The surface this binder covers is a helix and a neighbouring loop, where aliphatic and aromatic side chains lie among charged ones. It belongs to an eRF1 domain-containing protein from Bacteroidota, and the binder is a helical miniprotein of 75 residues.

Target sequence: MALKEKIKKLATVTAGPCVSISLNTHRTRPASDKDKILLKNLLSQAEKQIVAEYGKRTVAPLLEKIATVENRVNENNNLDSLHVFLSNDMEEIIRTSWTVPEDRLNVSSTFNLRPLIKAYNRSKEYLILVLSQGGVQLYKALGDGIEEEVKSDGFPFEGSPYYIPNRAERSDAKRVDDLVREFFNQVDKAVVKVNQETELECVVVSTEDNFSKLMQVADKPDIYIGYTSIDYNNSKPHDVVKPGWEIMKQYMHEHRSEAIVEMKEAISKHKVLTDLQEIYRAAIDGNGEMLIVYDKFSQPVRMIDERNFELVQDTNQPDVINDIVSEIAWEVVSKGGKVFFTMQDEIKELDKIALKTRY

Starting binder: MRDFVIYVANNMLIVAKDPRIRATAQRIKEAAQRGDLDELEKRIEEVEELLKNSDDPLLKFMLQFFQYMLKVMQR

A model of the two together, with the target as the first chain:
Amino acid sequence: MALKEKIKKLATVTAGPCVSISLNTHRTRPASDKDKILLKNLLSQAEKQIVAEYGKRTVAPLLEKIATVENRVNENNNLDSLHVFLSNDMEEIIRTSWTVPEDRLNVSSTFNLRPLIKAYNRSKEYLILVLSQGGVQLYKALGDGIEEEVKSDGFPFEGSPYYIPNRAERSDAKRVDDLVREFFNQVDKAVVKVNQETELECVVVSTEDNFSKLMQVADKPDIYIGYTSIDYNNSKPHDVVKPGWEIMKQYMHEHRSEAIVEMKEAISKHKVLTDLQEIYRAAIDGNGEMLIVYDKFSQPVRMIDERNFELVQDTNQPDVINDIVSEIAWEVVSKGGKVFFTMQDEIKELDKIALKTRY
Amino acid sequence: MRDFVIYVANNMLIVAKDPRIRATAQRIKEAAQRGDLDELEKRIEEVEELLKNSDDPLLKFMLQFFQYMLKVMQR
């Protein structure tokens, strides 16, 4: 089950108590040994808090899960963080490739999904185009993982006609270069077609020379956000995804300032909401194009109805959503909007939250 | 895909001096123009045989393109 669907499932739980645990983990020993101790301590802490607040009878299934879930955590599959969500009716164990600022235990009427929402938001779908000795492959990737190989629109192109030994020394080198560029023109047309269907940017895994030739013929060069090289003989999916992800991360980092410019332009067009209630309504209606929010902003609310809420101070009451800001972020990103969590000055003029509307 | 085959065939017509290779390249071009994959395959195999003992690396390079594109078009 993909992360999006897991978040969606967890978000439907409104009857507590819900235990949410998040901690950083280590991919290798011996650092990973401390992860077990931390998880055990957080689970013990959860048990004590649950018993103290609810007694044992109504939460017996939850207590059973707390006592046993460690047996279902496979330490050999660690990534950079581990997230455990437990209720009477639910158990989810989720790993992400993102660290969290601190280990956390939350016991509330709803799950604390912000760490997963941030991980999903940071996990960008993209294409990886591989130009290797084994031919031309195209992959859909999500973060540092391959989702699938594209097997349509001419992909995979078998063979590597763009590889010719001693090419620079040939008397016909210009003609060879022209033929290779025309081959790359066909590859580009195929990538453009996939981009039109998916709207995904593409990272190229190739030599610098082959990337340059591809760029010379690209109909839509903005699709190709960068290139990286690996050993020409290592074109397998697991060999290309990590380098590809590093290029994508750099691209996203470099384009963060564009979001601030976009928000400021939207103010002059009267397309920016700053009122939390108006933002929530826009988000659930799918009218949220871009959200910028202070990372530490959290607000518990009690829902009056499906579209309206009142601010509350205490999260342990019936019908309280412990963080409407996380719900807003989820609604925006899950409906195709962009979300930026920020720590500082970029949002000061807009207080703690701002939404650019589509209309 | 057909446009790339035609392009390579035109380059083979410019480069090849052997009249048998030139005639086969012309047939490859014509088969690609009308989308005749059976004829295209036949003529690519014919030029492969004609180049079997050739040491001309550019003509063999163009043959590689024909063979590659045929596989893609037959998929």

Binder helix 1 lies against the target helix from Arg175 to Gln186, while binder helix 4 meets both that helix and the target loop around Phe157 and Pro161. All structures here are computer models, and the effects on binding are predicted from them, not measured. Each mutant is made from, and compared with, the working design, the best variant up to that point.

The first mutant combines Leu58Asn and Tyr68Thr, and predicted binding is reduced. On helix 4, Leu58 rests against target Asp172 and Val176, while Tyr68 hydrogen-bonds to the Phe157 backbone and contacts Phe157, Glu158 and Phe183. The mutant cannot be placed reliably on the target, so its contacts are unknown. Lost nonpolar surface at either position could be responsible.

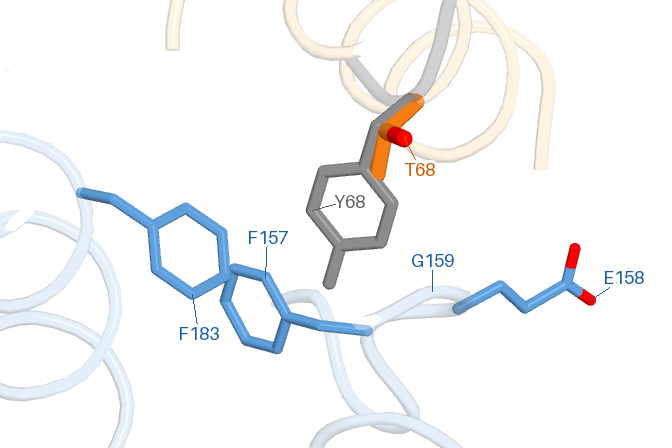
Tyr68Thr, with the old side chain gray, the new one orange and target Phe157, Glu158, Gly159 and Phe183 blue. Only one of the repeated predictions is pictured each time, with dashes for its possible hydrogen bonds; the discussion ignores those that don't recur across predictions.

Pairing Phe61Tyr with Arg75Trp reduces predicted binding. Phe61, on helix 4, sits among target Pro161, Ile164, Val176 and Leu179, whereas the terminal Arg75 only grazes the target loop. No dependable arrangement emerges for the mutant. A hydroxyl may be costly in such nonpolar surroundings, but the tryptophan could also be at fault.

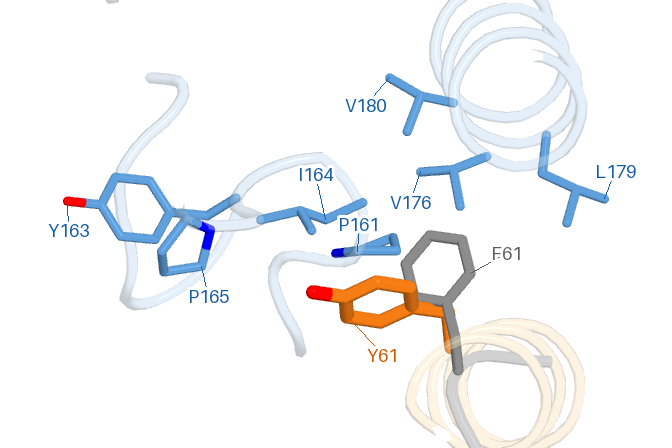
Phe61Tyr among target Pro161, Ile164, Val176 and Leu179.

With Asn11His alone, predicted binding is reduced. Asn11, on helix 1, hydrogen-bonds to target Arg175 and lies against Leu179. The mutant's placement is uncertain, but the larger ring plausibly cannot reproduce the geometry of the amide's bond.

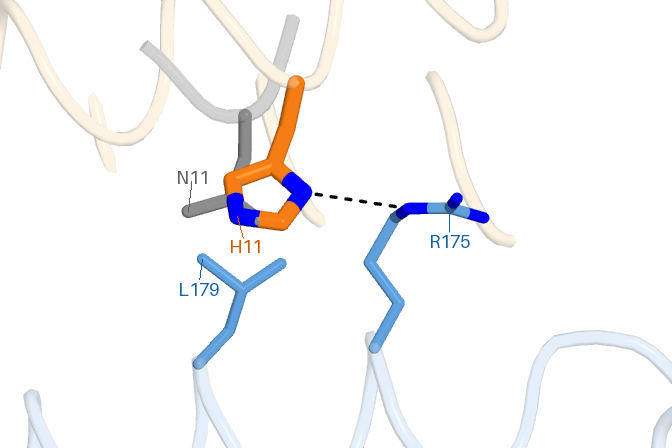
Asn11His beside target Arg175 and Leu179.

Met1Ser and Phe4Met together reduce predicted binding. Met1 merely brushes the target, while Phe4, on helix 1, lies against target Glu182, Phe183 and Gln186. Losing that ring seems the likelier cause, although the changes are not separated and the new contacts are unresolved.

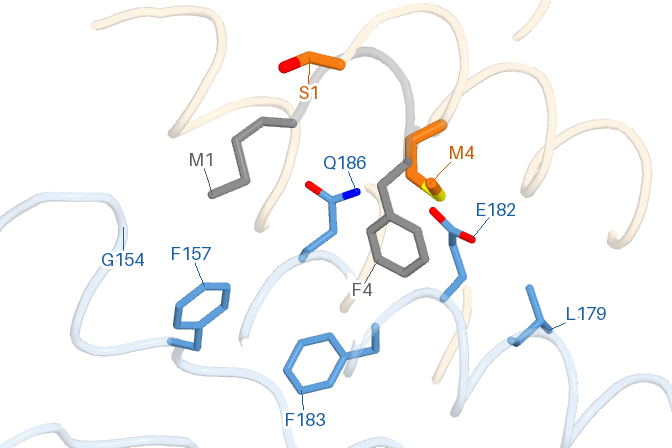
Phe4Met and Met1Ser with target Gly154, Glu182, Phe183 and Gln186.

For Leu58Lys, predicted binding is reduced. Lysine might in principle pair with target Asp172, but no convincing complex forms in the model. It probably serves Val176 less well than leucine does, and it brings a positive charge near target Arg175.

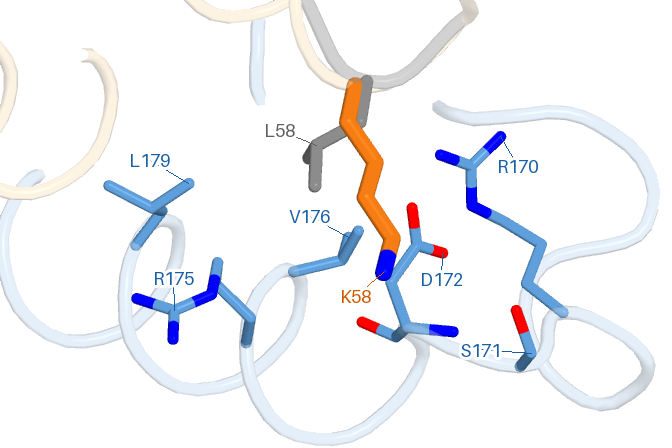
Leu58Lys near target Asp172, Arg175 and Val176.

A mutant carrying Phe4Leu and Tyr68Glu shows reduced predicted binding. Both changes remove rings that touch target Phe183, and the glutamate would put a negative charge near target Glu158. Without a trustworthy structure, neither change can be singled out.

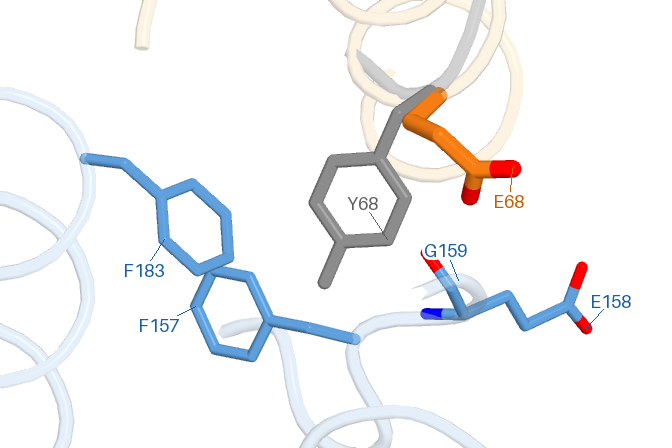
Tyr68Glu with target Phe157, Glu158 and Phe183.

Leu58Glu reduces predicted binding, and leaves the binder's position undefined. Repulsion from target Asp172 is possible, but since lysine also fares poorly, the simpler inference is that this site beside Val176 prefers leucine's hydrocarbon to either charge.

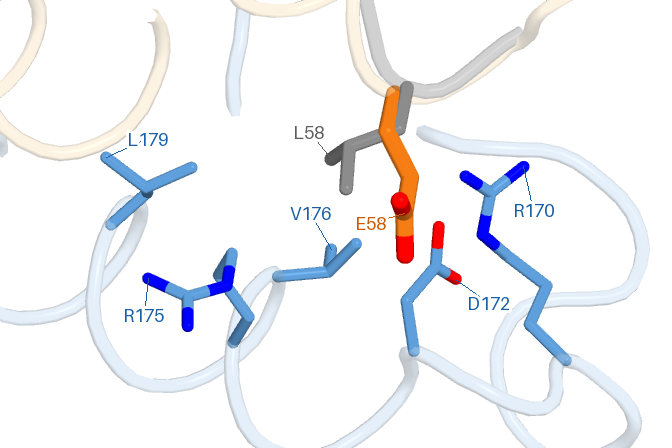
Leu58Glu near target Asp172, Arg175 and Val176.

When Pro57Glu accompanies Phe61Leu, predicted binding is greatly improved. Both lie on helix 4. Residue 57 only skims target Arg170, before and after. Leu61 keeps the contacts with target Pro161, Ile164 and Val176 but gives up Leu179, and farther along the binder Arg75 gains a hydrogen bond to the Gly154 backbone. The smaller leucine may let the helix settle more comfortably, though the glutamate's share is unknown. Both changes enter the working design.

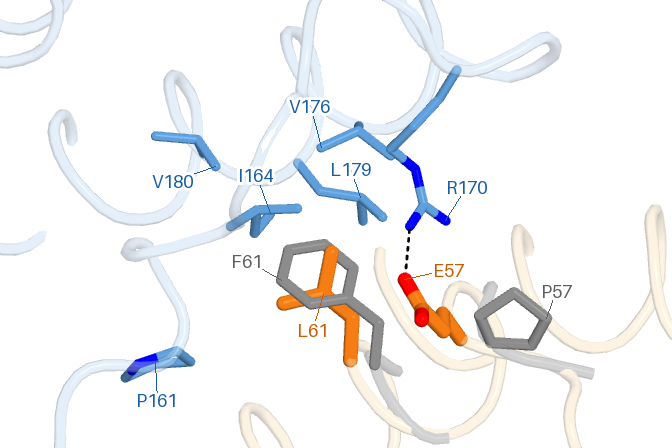
Phe61Leu and Pro57Glu with target Pro161, Ile164, Arg170 and Val176.

Asn11Val combined with Arg75Tyr sharply reduces predicted binding. In the working design, Asn11 bonds to target Arg175, and Arg75 to the target backbone at Gly154, Phe155 and Pro156. The mutant has no reliable fit. A valine side chain cannot hydrogen-bond, and tyrosine lacks arginine's array of donors, so either polar anchor, or both, may be lost.

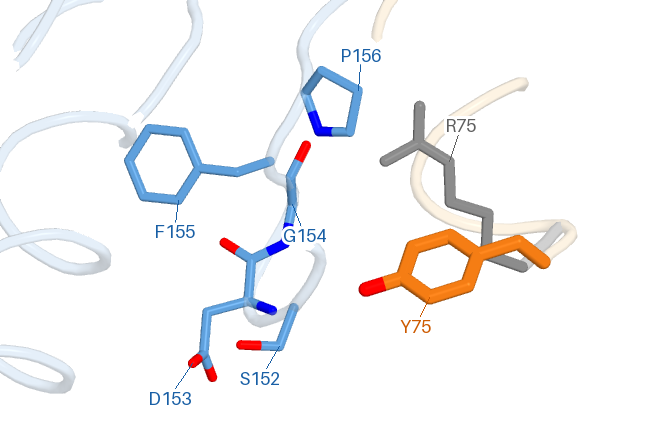
Arg75Tyr beside target Gly154, Phe155 and Pro156.

With Leu58Trp, predicted binding is greatly reduced. Leu58 now lies against target Asp172 and Arg175, and the model offers no firm position for its replacement. Tryptophan is largely nonpolar, which suggests that size and shape matter here as well as polarity.

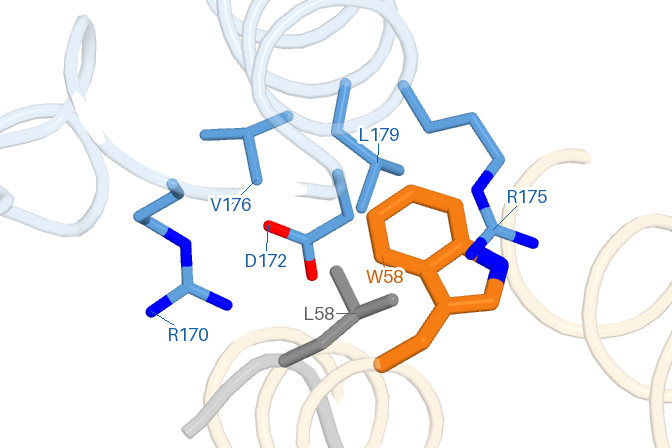
Leu58Trp with target Asp172, Arg175 and Val176.

The single change Tyr68Val greatly improves predicted binding. Tyrosine's hydrogen bonds to the target backbone at Phe157 and Gly159 disappear, yet valine still touches Phe157, Glu158, Gly159, Pro161 and Phe183, and binder Met69 gains contact with Phe157. A compact nonpolar side chain apparently lets helix 4 fit the loop better, outweighing the lost bonds. The similarly sized threonine of the first mutant is more polar, and comes with another change in a different background. Val68 joins the working design.

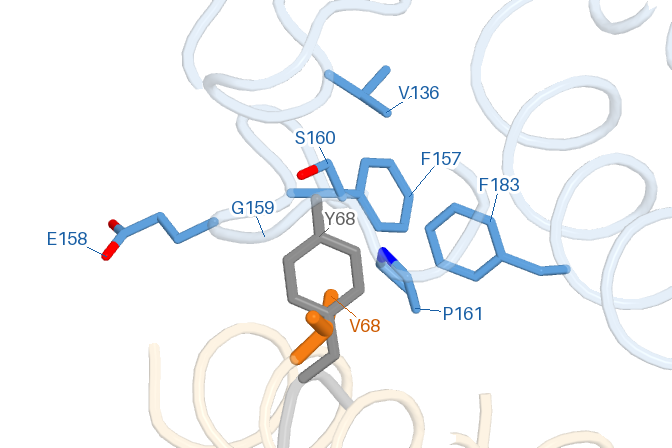
Tyr68Val among target Phe157, Glu158, Gly159, Pro161 and Phe183.

Asn11Ile leaves predicted binding greatly reduced. The hydrogen bond to target Arg175 is gone, and the binder shifts so that Ile11 meets Phe183. Elsewhere, binder Leu58 parts from Arg175, Val68 from Glu158, and Arg75 loses its bond to the Phe155 backbone. Taken with the histidine and valine mutants, this suggests that the small amide helps hold the whole interface in register.

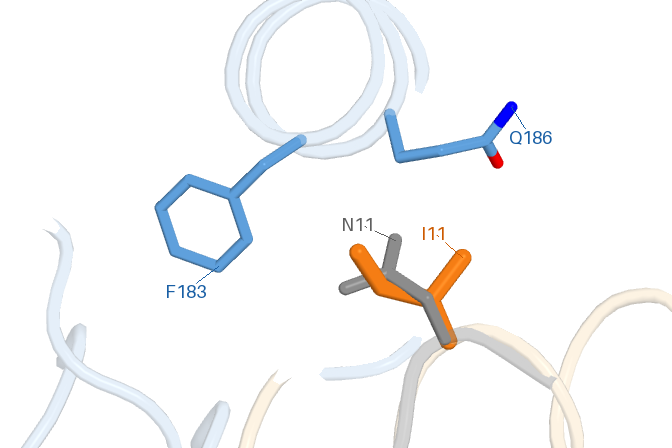
Asn11Ile with target Phe183 and Gln186.

In the Leu58Gln mutant, predicted binding is strongly reduced. Leucine leans on target Arg175 in the working design, while the glutamine's contacts cannot be established. Glutamine is uncharged and close to leucine in size, so the loss points to a need for a branched, nonpolar surface.

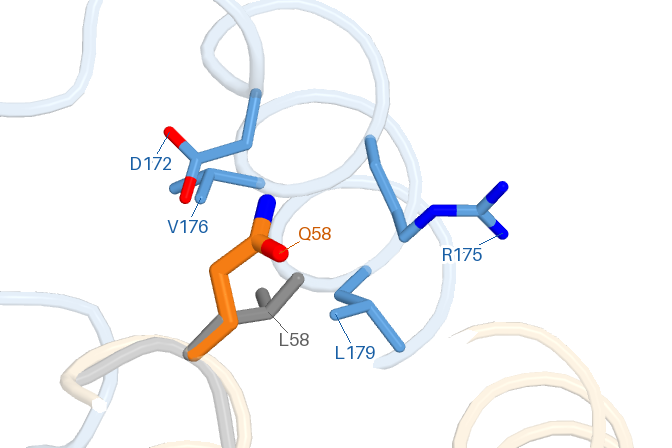
Leu58Gln near target Asp172, Arg175 and Val176.

Arg22Lys with Arg34Glu leaves predicted binding essentially unchanged. Both positions are on helix 2 and make no lasting contact with the target in either form, which probably explains why even a charge reversal is tolerated. Neither change is kept.

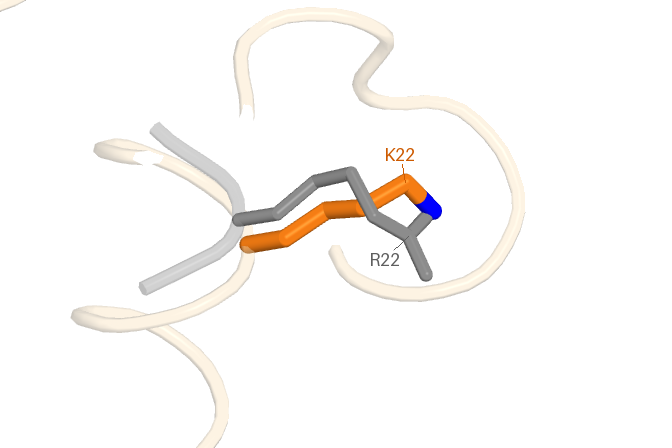
Arg22Lys, with no target residue near enough to be drawn.

When Tyr7Gln and Phe65Leu are combined, predicted binding is greatly reduced. Tyr7, on helix 1, covers target Leu179 and Glu182, and Phe65, on helix 4, spans Pro161, Leu179, Val180 and Phe183. The mutant finds no well-defined seat. Smaller side chains may leave this nonpolar centre poorly covered, though the loss cannot be divided between them.

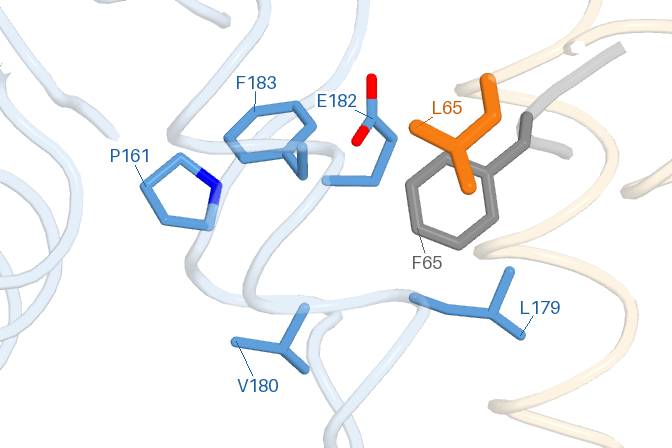
Phe65Leu among target Pro161, Leu179, Val180 and Phe183.

After Ile14Val, predicted binding is about the same. Either side chain on helix 1 makes only glancing contact with target Arg175, so trimming a carbon appears to cost little. The working design retains isoleucine.

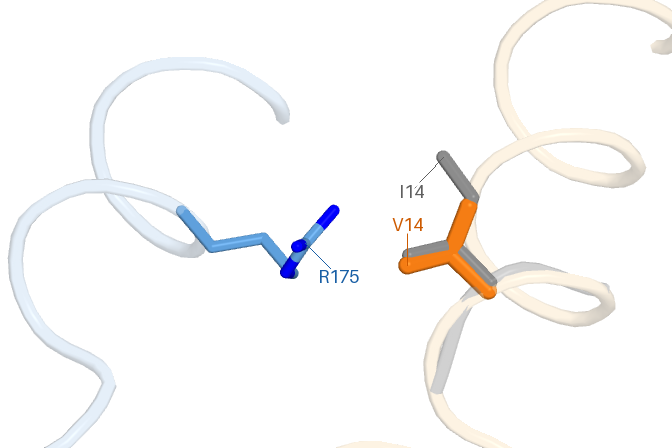
Ile14Val beside target Arg175.

The best design of the series carries Pro57Glu, Phe61Leu and Tyr68Val. Its predicted binding is greatly improved over the start, and its interface is modelled with confidence.

Final binder: MRDFVIYVANNMLIVAKDPRIRATAQRIKEAAQRGDLDELEKRIEEVEELLKNSDDELLKLMLQFFQVMLKVMQR

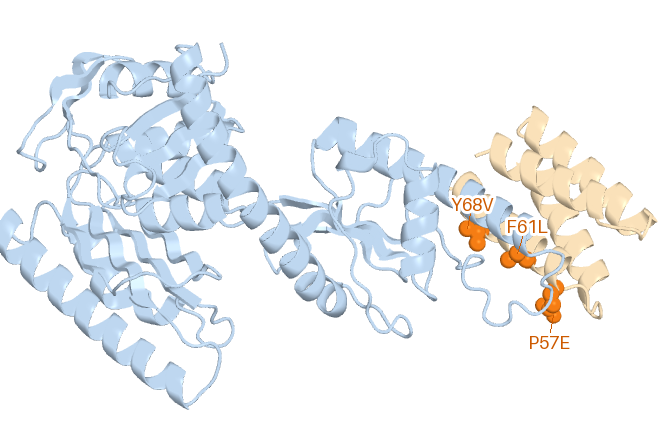
The final complex, with the target pale blue, the binder pale orange and the side chains from Pro57Glu, Phe61Leu and Tyr68Val as orange spheres.

Against this target, the predictions favor a closely fitted nonpolar face with polar anchors at its edges. On binder helix 4, they favor leucine at 58 against target Arg175, leucine at 61 against Pro161, Ile164 and Val176, and a compact valine at 68 against the loop around Phe157, with Met69 alongside. The binder's aromatic Phe4, Tyr7 and Phe65 cover the target helix around Leu179 and Phe183 and seem worth keeping. The anchors are binder Asn11, bonded to Arg175, and binder Arg75, bonded to the loop backbone. The evidence for positions 4, 7, 61, 65 and 75 comes only from paired changes, and is less certain.

The predictions argue against charged, polar or very bulky residues at 58, against histidine or branched hydrocarbons at 11, and against tyrosine where valine suffices at 68. They are largely indifferent to the changes made at 14, 22 and 34, which lie at or beyond the rim of the interface.